The target was a bacterial phosphopantetheine-binding protein.

Target sequence: MIIKDLEKIIQDINMFKGVDTKIILEDETKLREDLNLDSLDLATLTAKIEDLYGIDIFENGFVNTIGEILIKLEK

Starting nanobody (VHH), numbered sequentially along the chain: QVQLQESGGGLVQAGGSLRLSCAKSGRGFIIAVMGWFRQAPGKEREFVAAIAWDDGRTNYADSVKGRFTILRDKGMNTAYLQMNSLEPEDTAVYYCAAIVWSLERGKFGRFWGQGTQVTVSS

Structure prediction before any mutation:
């Protein structure tokens, strides 16, 4: 499940920062406002998505929700 | 739109140094991250370094740690990559990249520079 892969990536990023919180994502979950990812975390997230799926989530423009990312990964 | 103007590449002997620059232009976008990737002939593009714009935290590829330093000048919207102790294996096209926040869209985007050649001779 793609959304479960994203939950694990974000959970791993948070654990590296010392935050041990279960991550549950919904389509409307916002990267900036809901997940509190700082700038470097965002770069890490996008790099890991490219490693897993070979897809640049920014290729078709701008994103800020999990749903927008899922659309690009599910085709 | 965002443009990333790169400069500073060239030919240098092994052991030498170069400094790359990347200046962002375009209104309505806030820089979140700037950094560099590089691509040598016949190889995949690889991450080199990144700097978070707000707090200045950095991340480096293992292959360049201790030799390369990424810096930013927030007033000039410019990142710099100081490359010391250069080796022939550092030869590549270096691409600046930025993740930005679009004020109009309320979303993130990524932009790439044109690339600059770095050649390290032995």

All structures were computed models of the target with the binder, and all binding outcomes were predicted from them rather than measured.

## Variant 1

V33A/R57S/K107R/F108Y made the modelled interaction much weaker than that of the starting design, which remained the parent. In the parent, binder Val33 lay against target Ser39, while binder Arg57 and Lys107 formed salt bridges with target Asp38 and Glu68, respectively. Binder Phe108 sat among target Leu31, Arg32, Leu42 and Phe58, a largely nonpolar patch that may have suited an added hydroxyl poorly. The variant had no reliable pose, so its own contacts were unknown.

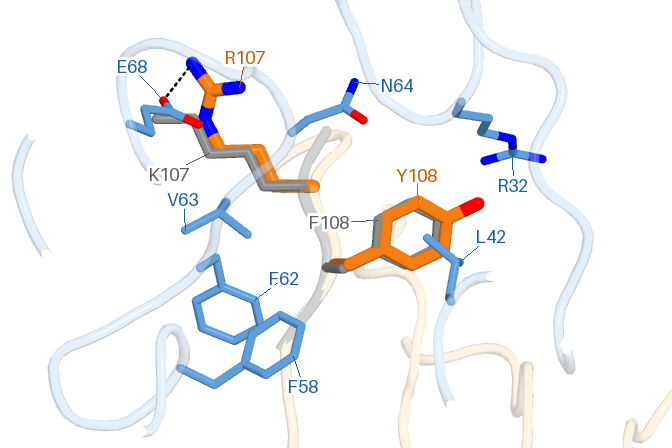
F108Y and K107R are shown with old side chains in gray, new ones in orange, and target residues, including Leu42, Phe58 and Glu68, in blue. These views use one predicted model apiece and draw its polar contacts as dashes; the discussion ignores those that don't recur across predictions.

## Variant 2

With I99K/F111Y, the predicted interaction weakened sharply. Both CDR3 residues had made hydrophobic contacts, Ile99 with target Ala43 and Phe58, and Phe111 with target Phe62. The variant could not be placed with confidence. Burying a lysine charge against nonpolar groups was a plausible cost, although its effect could not be separated from that of the tyrosine.

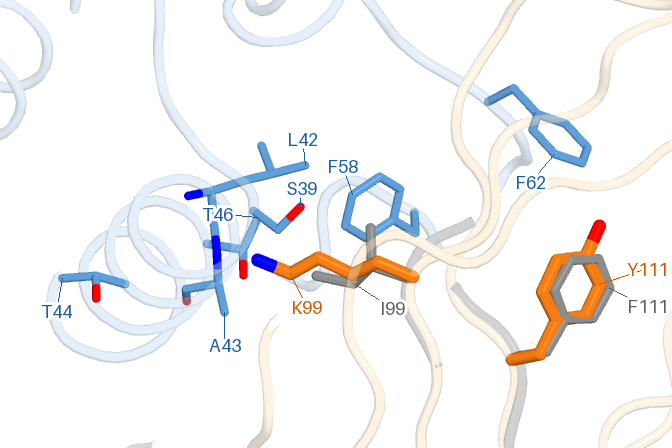
I99K/F111Y is overlaid on the parent's pose near target Ala43, Phe58 and Phe62.

## Variant 3

F29S/R57K/R105F/G109S gave a far weaker modelled interaction and no dependable binding geometry. In the parent, binder Phe29 and Arg105 both rested on target Phe62, and binder Gly109 grazed target Phe58 and Phe62. The mutations removed one aromatic ring from this area, added bulk elsewhere in it, and altered the salt-bridge partner of target Asp38. Any of these could have contributed.

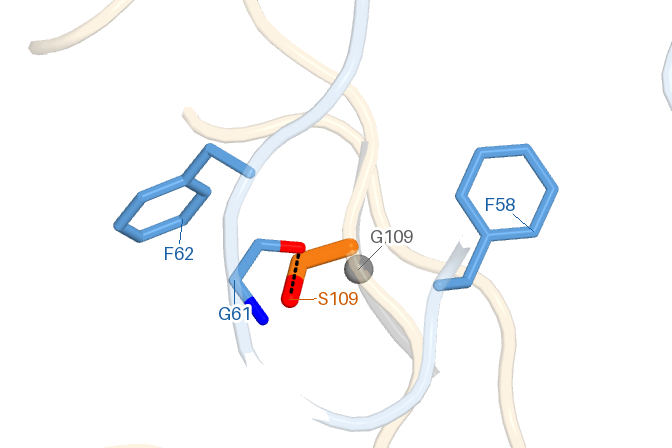
G109S is shown beside target Phe58, Gly61 and Phe62.

## Variant 4

The pair T58D/K107R greatly weakened predicted binding, leaving the pose uncertain. Binder Thr58 had only brushed target Leu40, whereas binder Lys107 had run along target Phe62, Val63 and Asn64 and paired with Glu68. Arginine kept the charge, but its broader tip may have fitted less well. The new aspartate also brought a negative charge near a leucine.

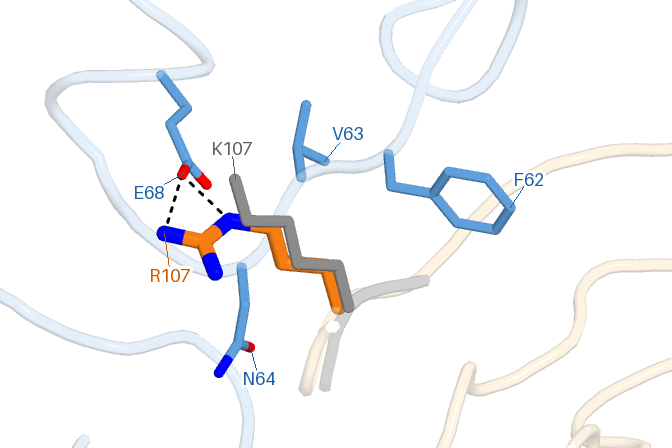
K107R is shown with target Phe62, Val63, Asn64 and Glu68.

## Variant 5

F29Y/T58S/N59G/G109D left the computed interaction much weaker. Of the four binder residues, only Phe29 had made substantial contact, with target Phe62. Binder Thr58 and Asn59 had skimmed target Leu40. No trustworthy complex emerged, but an aspartate replacing binder Gly109 would be expected to put bulk and charge beside two aromatic rings of the target.

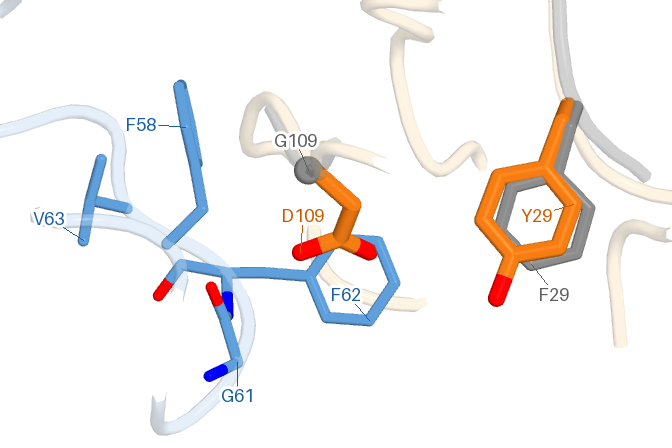
F29Y and G109D are superimposed on the parent's pose near target Phe58 and Phe62.

## Variant 6

After V33Y/R57Y/N59I/R105I, the modelled interaction was far weaker, with no well-defined pose. Tyrosine could not reproduce the salt bridge from binder Arg57 to target Asp38, and a ring in place of binder Val33 may have crowded target Ser39. The effects of the two isoleucines, at positions that had faced target Leu40 and Phe62, were unresolved.

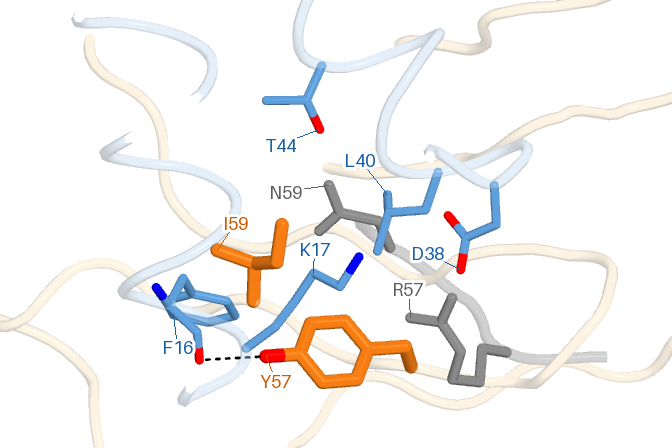
R57Y and N59I are shown with target residues including Asp38 and Leu40.

## Variant 7

R57S/R110K made the modelled interaction much stronger, and this variant became the parent. Binder Arg110 had formed salt bridges with target Glu50 and Asp56 and leaned on Phe58. Lys110 gave up the Glu50 bridge but kept the other two contacts, adding a backbone-to-backbone hydrogen bond with target Phe58 and packing against target Glu59. The slimmer lysine may have let CDR3 settle closer to this stretch.

In CDR2, Ser57 lost the salt bridge to target Asp38 and scarcely reached Leu40, so that bridge was dispensable here. The contacts pointed toward K110 as the useful residue, but neither mutation was tested alone.

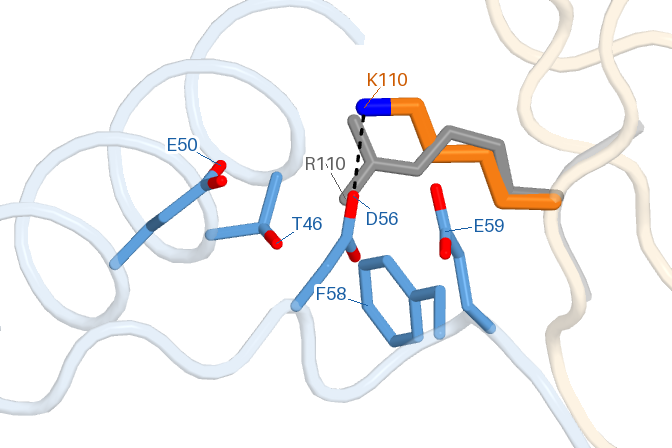
R110K is shown with target Glu50, Asp56, Phe58 and Glu59.

## Variant 8

Relative to the new parent, W101Y/F111V weakened the predicted interaction severely. Binder Trp101 had lain against target Arg32 and Asn64, and binder Phe111 against target Phe62. Both replacements were smaller and probably covered less of these surfaces, although the pose was too uncertain to confirm this.

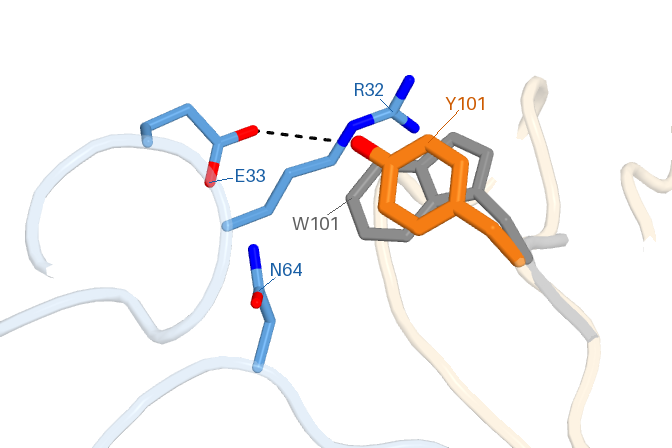
W101Y is shown near target Arg32, Glu33 and Asn64.

## Variant 9

N59V/R105Y left the modelled interaction essentially unchanged and was not carried forward. Binder Val59 made only glancing contact with target Leu40, as the asparagine had, and binder Tyr105 took over the arginine's packing against target Phe62. This suggested that position 105 supplied contact surface and did not need a positive charge.

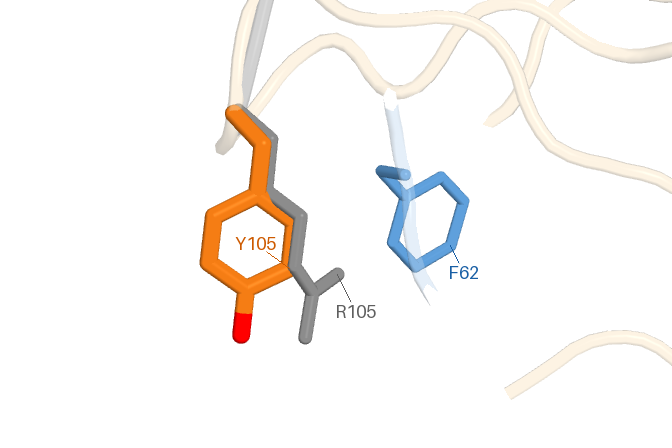
R105Y is shown next to target Phe62.

## Variant 10

Predicted binding became far weaker with T58W/N59M/K107Y/G109L, and no reliable placement was found. Tyrosine at binder position 107 removed the charge that had paired with target Glu68. The other mutations enlarged residues that had only just reached target Leu40, Phe58 or Phe62, and such light contact did not necessarily mean that there was room to fill.

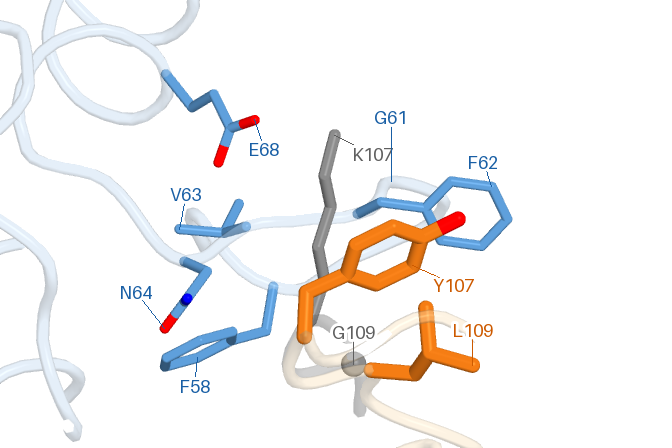
K107Y and G109L are shown with target Phe58, Phe62 and Glu68.

## Variant 11

G106L/K107R/F108M/G109V substantially weakened the computed interaction. In the parent, this CDR3 segment brushed target Asn64 through Gly106, bridged to target Glu68 through Lys107, and formed a backbone hydrogen bond with target Val63 through Phe108. The variant's contacts could not be established. Replacing both glycines may have restricted the loop's shape, while methionine lacked the flat ring of Phe108.

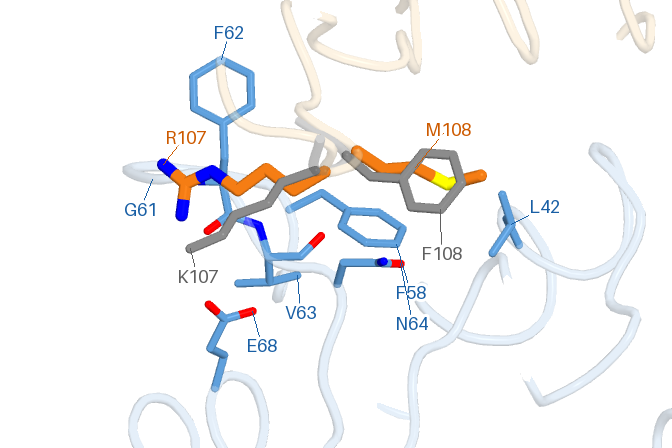
F108M and K107R are laid onto the parent's pose near target Leu42, Phe58, Val63 and Glu68.

## Variant 12

I99G/G109H produced a much weaker modelled interaction without a settled pose. Glycine removed the side chain with which binder Ile99 had met target Ala43 and Phe58, while histidine added a ring where binder Gly109 had approached target Phe58 and Phe62. A cavity at one site and crowding at the other were both plausible.

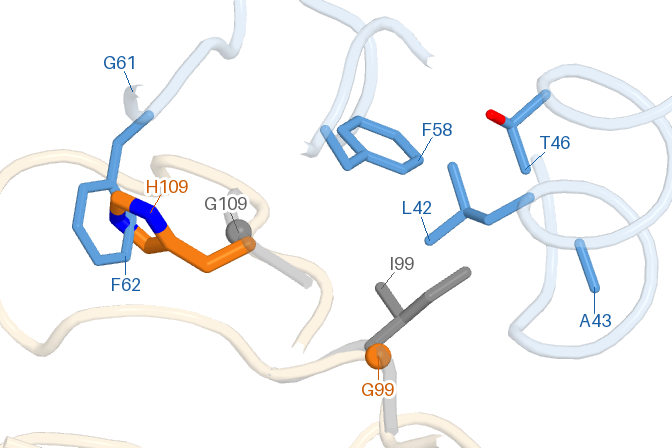
I99G/G109H is overlaid on the parent's pose beside target Ala43, Phe58 and Phe62.

## Variant 13

With A52P/N59F/I99R/F111L, the predicted interaction was far weaker and its geometry unresolved. Binder Ala52 had packed against target Leu40, with binder Asn59 at the edge of that contact, and proline may have distorted CDR2 there. In CDR3, Arg99 introduced charge at a hydrophobic contact, and Leu111 removed an aromatic partner of target Phe62.

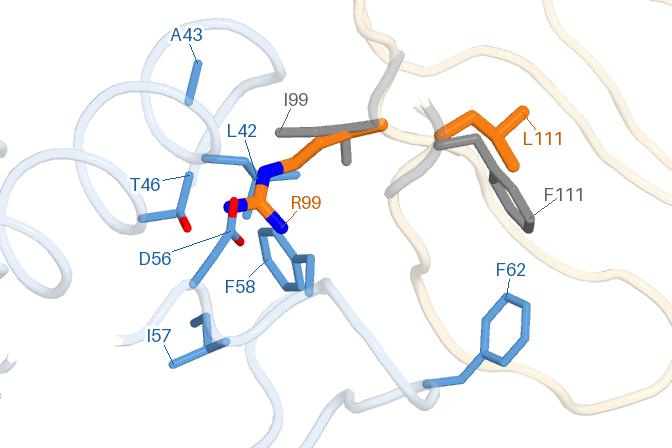
I99R and F111L are placed on the parent's pose near target Ala43, Phe58 and Phe62.

## Variant 14

A50D/N59P/R105G/G109P caused a large loss of modelled binding strength. Binder Ala50 and Asn59 had lightly touched target Leu40, and glycine at binder position 105 left no side chain to meet target Phe62. The two prolines may also have strained the backbone, but without a credible pose the cause remained open.

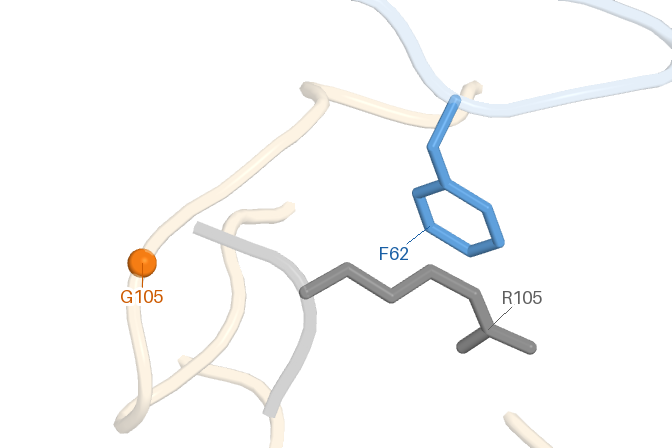
R105G is superimposed on the parent's pose beside target Phe62.

## Variant 15

The combination F29N/I99L/S102M/K110E made the computed interaction much weaker. Binder Lys110 had paired with target Asp56, so glutamate would be expected to turn attraction into repulsion. The other mutations altered binder residues that had rested on target Phe62 (Phe29 and Ser102) or on target Ala43 and Phe58 (Ile99). No new contacts could be assigned reliably.

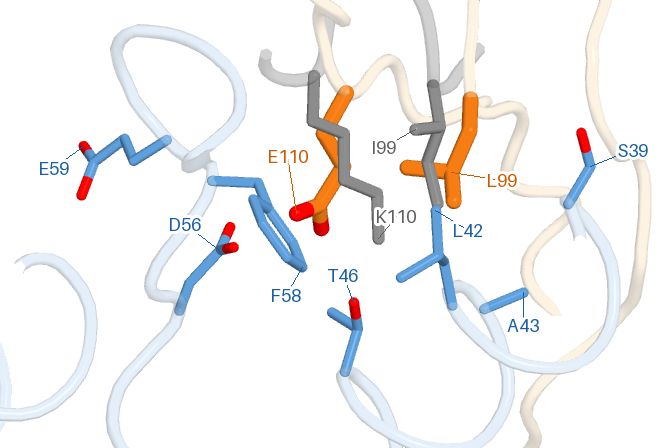
K110E and I99L are shown with target Ala43, Asp56, Phe58 and Glu59.

## Variant 16

R105L/F108K sharply weakened the modelled interaction and yielded no convincing pose. Binder position 105, facing target Phe62, had already accepted an uncharged residue in variant 9. The likelier cause was therefore Lys108, which replaced a binder ring nestled against target Leu31, Leu42 and Phe58 and would bring a like charge toward target Arg32.

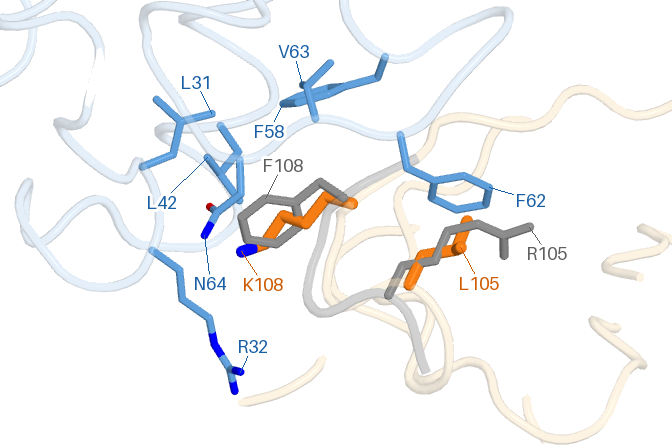
F108K and R105L are overlaid on the parent's pose near target Leu31, Arg32, Leu42 and Phe62.

## Variant 17

For F29W/G109D, predicted binding was much weaker, and the binder's position was uncertain. Tryptophan may have been too large for the place where binder Phe29 met target Phe62. Alternatively, binder Asp109 may have been unfavorable beside target Phe58 and Phe62. As in variant 5, the two positions changed together and could not be told apart.

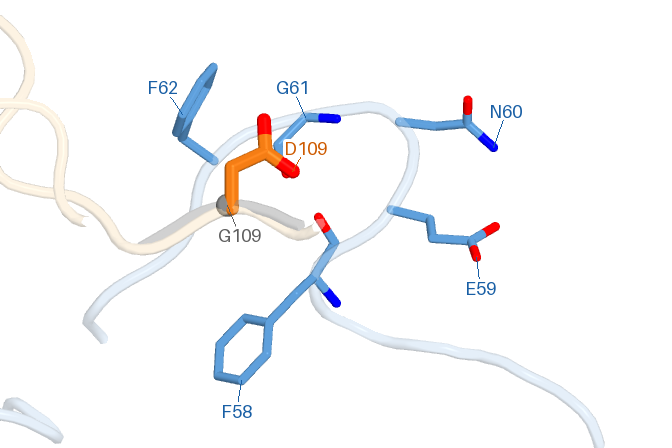
G109D is laid onto the parent's pose along target Phe58 to Phe62.

## Variant 18

A52G/D55G/S57R/R105L strengthened the modelled interaction, and the variant became the parent. Whereas binder Ser57 had hardly reached target Leu40, the restored Arg57 packed against target Asp38 and Leu40 and formed salt bridges with both Asp38 and Asp41. Binder Gly52 touched target Leu40 more lightly than alanine had, and neither Asp55 nor Gly55 made a steady target contact. Binder Leu105 maintained the packing against target Phe62.

Elsewhere, binder Val33 gained contact with target Leu40 and Ala43, and binder Asn59 with Leu40. Binder Lys110 lost its backbone hydrogen bond to target Phe58 and its packing against Glu59, and binder Trp112 lost a hydrogen bond to that glutamate. A more flexible, less acidic CDR2 may have fitted the target's acidic patch well enough to outweigh these losses, although no single mutation could be credited.

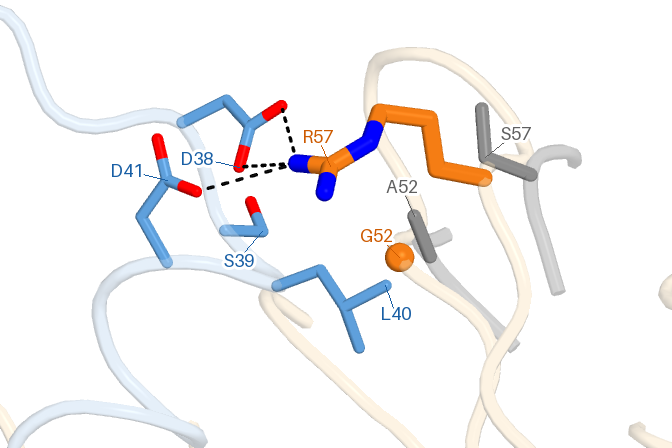
S57R and A52G are shown with target Asp38, Ser39, Leu40 and Asp41.

## Variant 19

The double reversion G55D/L105R made the predicted interaction much weaker, and the parent was retained. Unlike the glycine, binder Asp55 placed a negative charge close to target Asp38, while binder Arg105 lay against target Phe62 as the leucine had. Binder Asn59 lost its packing with target Leu40. Binder Lys110 regained its backbone hydrogen bond to target Phe58, and binder Trp112 bonded to and packed against target Glu59, but these gains did not compensate.

Repulsion between the aspartates was a reasonable inference. It may have depended on the surrounding CDR2 sequence, since Asp55 had made no steady contact in variant 7, and a contribution from Arg105 could not be excluded.

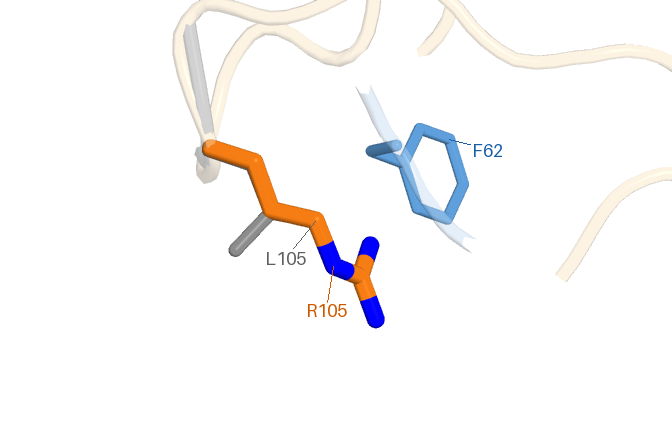
L105R is shown beside target Phe62.

## Final design and predicted preferences

Variant 18 was the best design overall. It carried A52G/D55G/R105L/R110K relative to the starting nanobody, and its modelled interaction was far stronger.

Final sequence: QVQLQESGGGLVQAGGSLRLSCAKSGRGFIIAVMGWFRQAPGKEREFVAAIGWDGGRTNYADSVKGRFTILRDKGMNTAYLQMNSLEPEDTAVYYCAAIVWSLELGKFGKFWGQGTQVTVSS

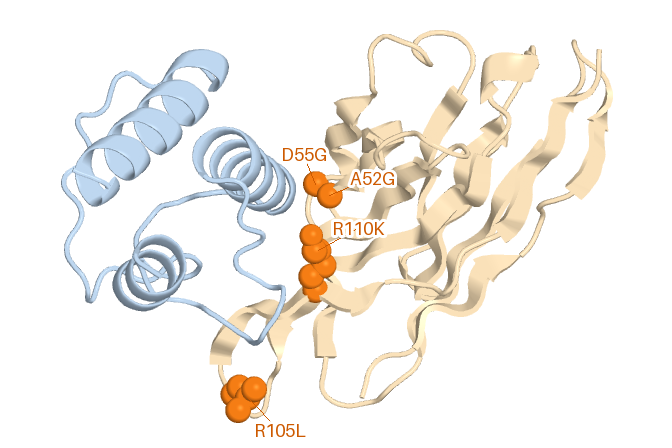
The whole final complex is shown with the target in pale blue, the binder in pale orange, and side chains that differ from the start as orange spheres.

The predictions favored a binder that covered the target's hydrophobic surface around Leu42, Ala43, Phe58 and Phe62. This involved aromatic rings at binder positions 29, 108 and 111 and isoleucine at 99, with Trp101 alongside on target Arg32 and Asn64. Binder position 105 was more permissive, meeting target Phe62 as arginine, tyrosine or leucine.

Around this core, the predictions favored positive charges facing the target's acidic residues: binder Lys107 at target Glu68, Lys110 at target Asp56 and, in a CDR2 containing Gly52 and Gly55, Arg57 at target Asp38 and Asp41.

They disfavored charge at binder positions 99 and 108, an acidic residue at 110 or close to target Asp38, and every tested replacement of binder Gly109. Because all variants combined mutations, these preferences for individual positions remained inferences.